A methionine at the very end of the target chain marks this binding site, alongside a patch of nonpolar side chains, several lysines and a glutamate. The target is a GNAT family N-acetyltransferase from Bacillaceae, and the binder is a nanobody.

Target sequence: MENGNLSWRTLEKSDHPFFEVLISQSPKWKELELGNKTLENFFKDHEYAGGEWRVWEVSGTPISVSHHTQSSPSNKKPWLGTLLVHSGFRRKGFGERILDKLSDEMKDKGHKAIYAGVPIMENEWIAFLSECGYEQFKLEKDKQDVQYLIFVKPTMM

Starting nanobody: QVQLVESGGGLVQAGGSLRLSCTASGRGLIILRFAWFRQAPGKERDRVSAIGYSGGRTWYHDSVKGRFTISRDNAKNTVYLQMNSLKPEDTAVYYCAAVVLDDDELGEVDLYWGQGTQVTVSS

All structures are predicted, and each effect reflects a computed assessment of the interface, not a measurement. Numbering runs sequentially along each chain, without an antibody scheme, and residues are the binder's unless marked as the target's. Each mutant is built from and compared with the reference, the best design so far.

What does R33→F/A35→S/R57→K/E108→Y do to the starting nanobody? Predicted affinity falls sharply. In the reference, R33 of CDR1 hydrogen-bonds to the backbone of target G133 and M157, A35 rests against that methionine, R57 bonds to the backbone of target E131, and E108 pairs with target K77. The mutant cannot be placed reliably, so no single loss can be blamed.

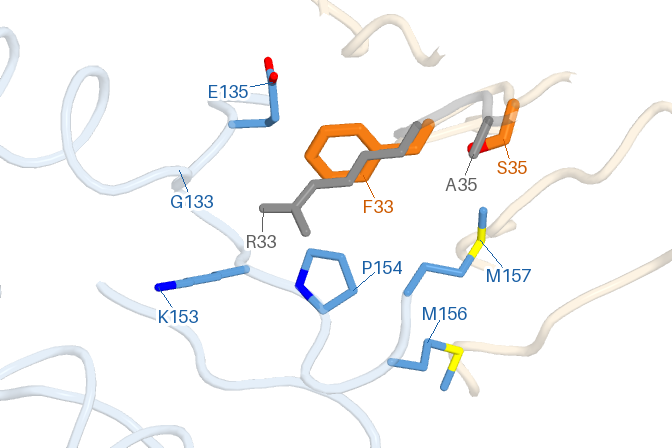
R33→F/A35→S near target G133, P154 and M157, with old side chains gray, new ones orange and target residues blue. The close-ups each come from a single predicted structure, whose polar contacts are dashed; the text counts only contacts that most of the models share.

How does R33→W/R57→L/G107→S/L111→V fare? It ranks far lower, with no trustworthy binding geometry. Both arginines go, while CDR3 changes where the G107 backbone bonds to target Y115 and L111 meets target M156. A bulky ring may fit poorly at position 33, but neither mutant isolates that substitution.

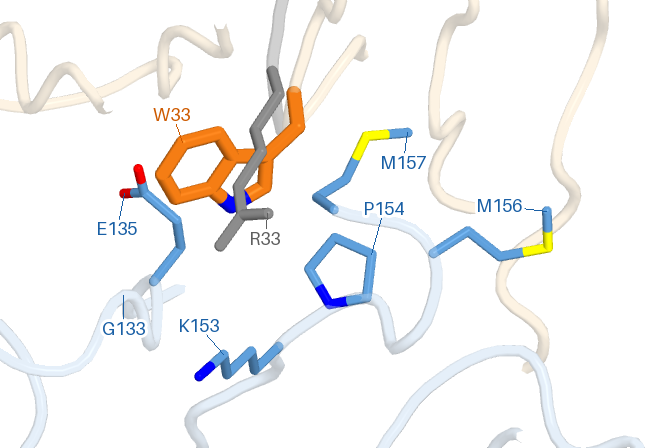
R33→W beside target G133, P154 and M157.

What follows from V109→T in CDR3? Predicted binding is weaker. Valine lies against target A113, whereas the similarly sized threonine hydrogen-bonds to the backbone of target K112, and V99 loses target M156. The polar bond apparently does not repay the lost nonpolar packing.

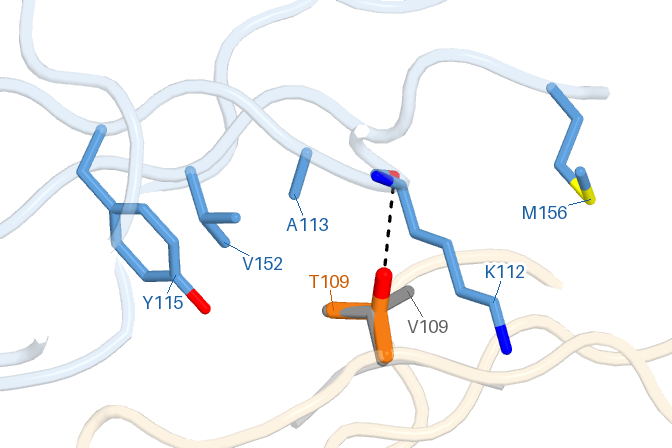
V109→T beside target K112 and A113.

Where does R33→K/A98→L/V99→I/G107→T rank? Lower than the reference. K33 still bonds to target M157 but loses target G133 and P154, and T107 lacks the backbone bond to target Y115. I99 keeps valine's partners, and position 98 stays marginal, making 33 and 107 the likelier causes.

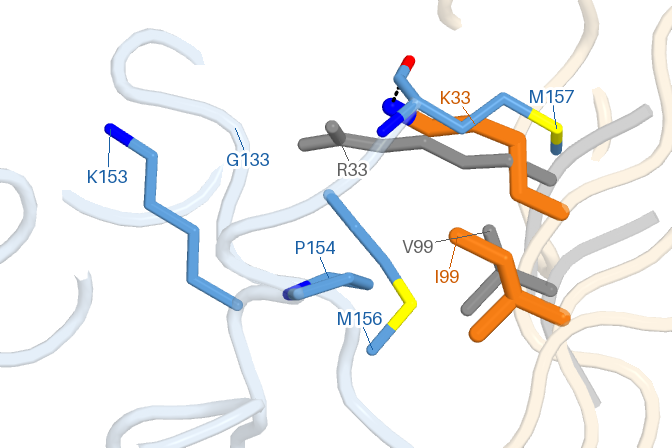
V99→I/R33→K near target G133, P154, M156 and M157.

What is the effect of A97→L/L106→A/V109→I/D110→N, all in CDR3? The predicted effect is strongly negative. A97 and L106 only graze the target in the reference, but V109 contacts target A113 and D110 forms a salt bridge with target K112, which neutral asparagine cannot make. Without a dependable model of this complex, the cause stays uncertain.

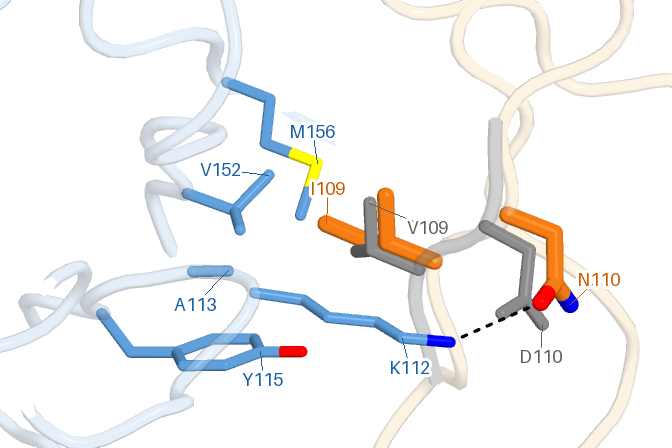
V109→I/D110→N near target K112 and A113.

What happens with L106→Y/G107→D in CDR3? Predicted affinity rises, and this mutant becomes the reference. D107 keeps the backbone bond to target Y115, adds packing against target Y115 and F137, and forms a salt bridge with target K138. L101 also gains target V152. Y106 stays as peripheral as leucine, so the aspartate is the probable, though unproven, contributor.

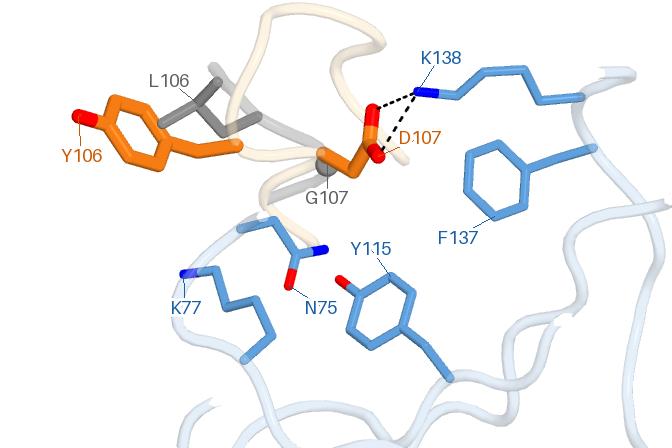
G107→D/L106→Y among target K77, Y115, F137 and K138.

How does E105→I, in the same loop, compare? Predicted binding is essentially unchanged. Glutamate only brushes target N75, and isoleucine only brushes target S74 and N75, suggesting that this edge position contributes little. The substitution is not kept.

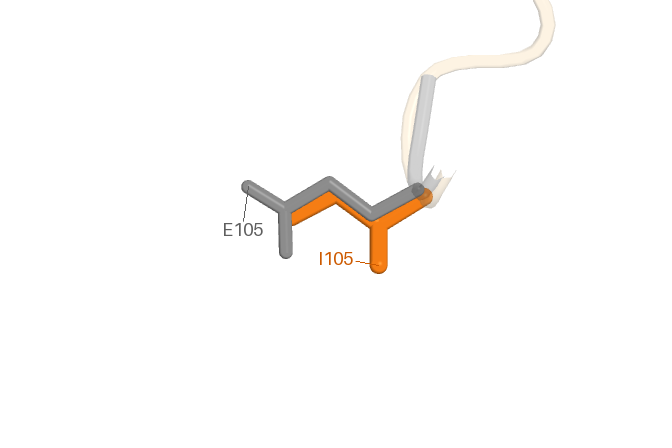
E105→I, with no target residue close enough to be drawn.

What does L32→N do in CDR1? Predicted binding is much weaker. Leucine sits against target V152 and P154, while asparagine retains only the proline. New contacts from D103 to target F137 and D107 to target N75 do not compensate, probably because a polar amide covers this hydrophobic patch poorly.

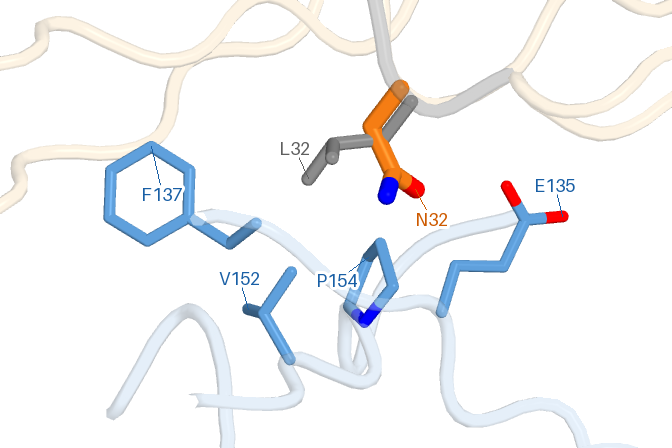
L32→N beside target V152 and P154.

And R33→S, one position along? It ranks lower. Short serine gives up arginine's bonds to the backbone of target G133 and M157 and its contact with target P154, and A97 loses target M157. Every mutant replacing R33 has fallen, which suggests that arginine's reach and hydrogen-bonding head both matter.

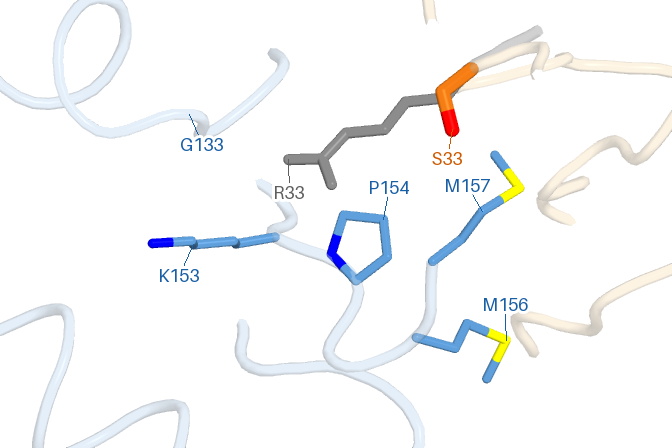
R33→S near target G133, P154 and M157.

What comes of S54→M in CDR2? Predicted affinity holds about level, and serine stays. Its hydrogen bond to target E135 gives way to a glancing contact from methionine, so that bond seems dispensable.

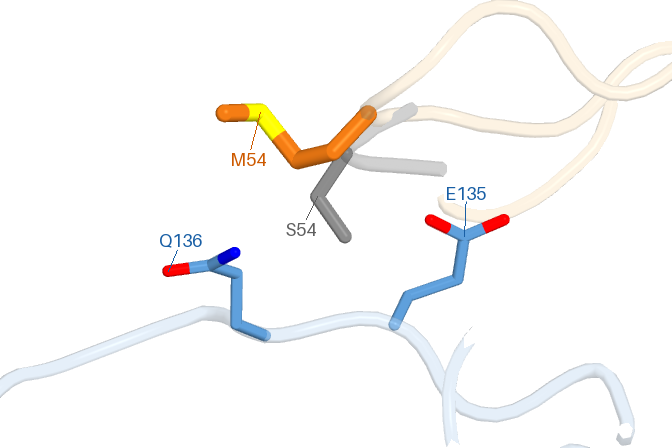
S54→M beside target E135 and Q136.

How does A97→G/D107→T turn out? The predicted effect is negative. Glycine largely loses alanine's contact with target M157. Threonine keeps the backbone bond to target Y115 and meets target N75, but gives up packing against target Y115 and F137 and the salt bridge to target K138. This fits a role for the negative charge, although either substitution could contribute.

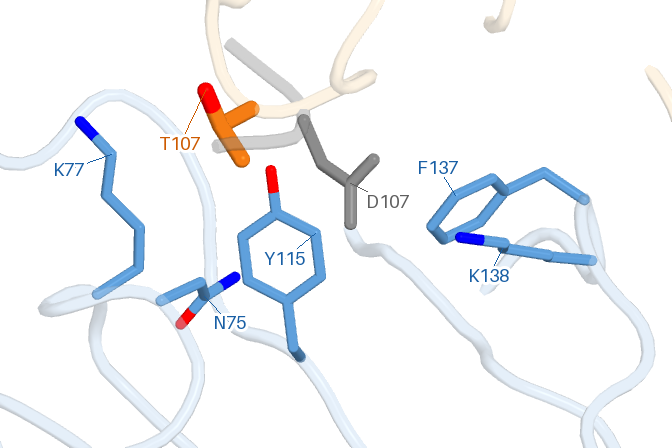
D107→T among target N75, Y115, F137 and K138.

What does Y53→M do in CDR2? Predicted binding is stronger, making this the new reference. Both residues lie against target E135 and bond to it through their backbone. Elsewhere, R33 gains packing with target M157 but loses its bond to target G133, D107 bonds to target N75, and L111 loses target M156. These mixed shifts do not clearly explain the gain.

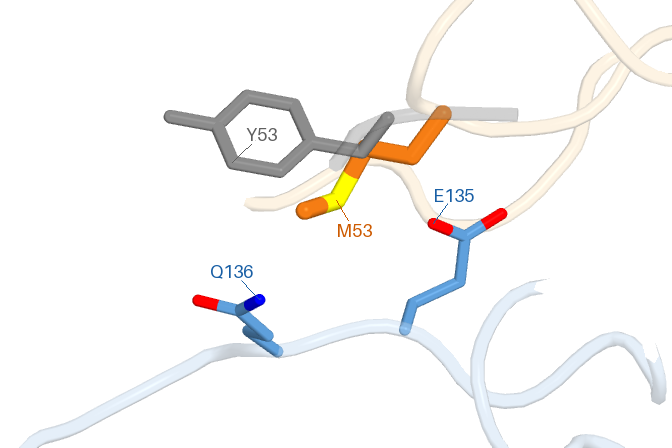
Y53→M beside target E135 and Q136.

Where does R57→K rank on its own? About level with the reference, which stays. Lysine preserves this CDR2 position's bond to the backbone of target E131, while its packing shifts from target G133 to E131. Either long, positive side chain appears adequate.

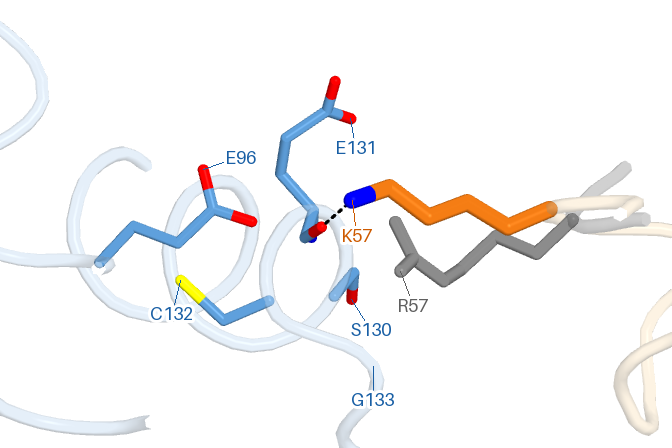
R57→K near target E131 and G133.

What results from L29→I/G52→R/R57→K/D103→F? Predicted affinity rises, and all four substitutions enter the reference. Where glycine hardly reaches the target, R52 in CDR2 bonds to the backbone of target S130 and Y134, lies along target G133 and E135, and forms a salt bridge with that glutamate. In CDR3, F103 trades a salt bridge with target K138 for packing against target F137. Neither I29 nor K57 holds a steady contact, and L32 shifts from target V152 to E135. R52 and F103 plausibly drive the gain, but neither is tested alone.

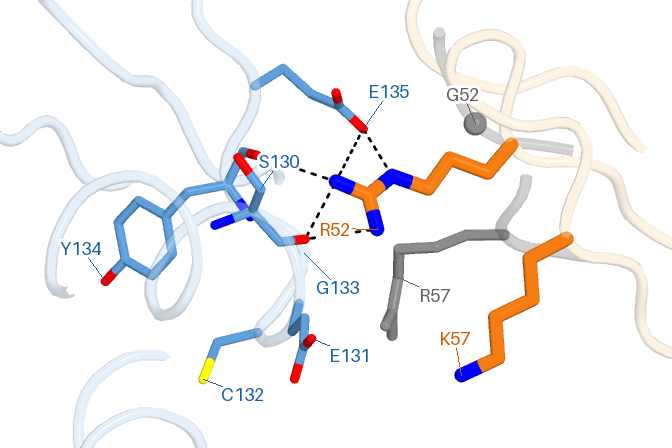
G52→R/R57→K near target S130, G133, Y134 and E135.

How does V99→Y/F103→Q in CDR3 compare? It ranks lower. Tyrosine keeps valine's contacts with target P154 and M156 but loses target M157, and L111 loses both methionines. Glutamine scarcely reaches target F137, the partner of F103. Poorer hydrophobic packing at either spot could be responsible.

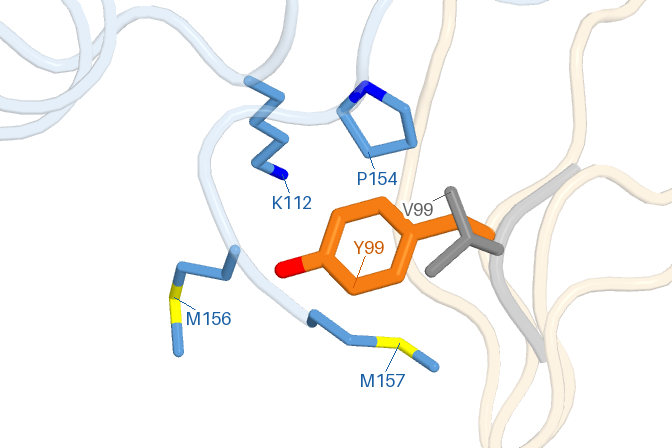
V99→Y beside target P154, M156 and M157.

What does A35→F do in CDR1? The predicted effect is about neutral, and alanine stays. Both side chains contact target M157, but with phenylalanine V99 loses that methionine and L111 loses target M156. The extra bulk seems to redistribute packing without improving it.

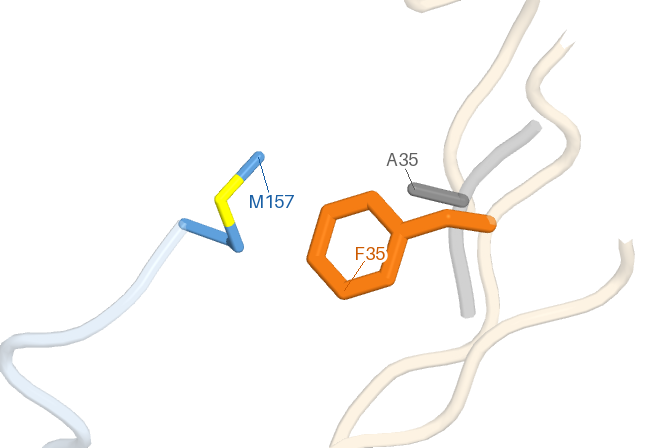
A35→F beside target M157.

The best design overall carries L29→I/G52→R/Y53→M/R57→K/D103→F/L106→Y/G107→D. It ranks far higher than the start, and its interface is predicted with confidence.

Final sequence: QVQLVESGGGLVQAGGSLRLSCTASGRGIIILRFAWFRQAPGKERDRVSAIRMSGGKTWYHDSVKGRFTISRDNAKNTVYLQMNSLKPEDTAVYYCAAVVLDFDEYDEVDLYWGQGTQVTVSS

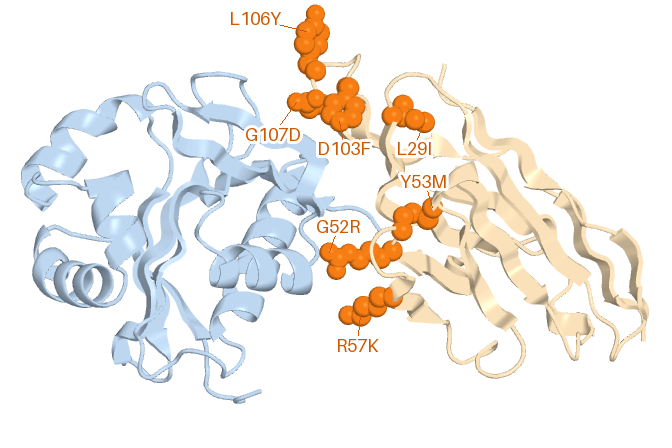
The final complex, with the target pale blue, the binder pale orange and side chains that differ from the start as orange spheres.

Against this target, the predictions favor a nonpolar center flanked by matched charges. Leucine at 32 and compact valine at 99 cover target P154, while A35, F37, V99 and L111 surround target M157. I30, L101 and F103 gather around target F137, and V109 covers target A113. Arginines at 33 and 52 suit target E135 and the nearby backbone, and acidic side chains at 107, 108 and 110 pair with target K138, K77 and K112, respectively. Methionine is preferred to tyrosine at 53, for unclear reasons, whereas 35, 54, 57 and 105 each tolerate the single substitution tried. The predictions argue against polar side chains at 32 and 109, against replacing R33 and, less certainly, against removing the charge at 107.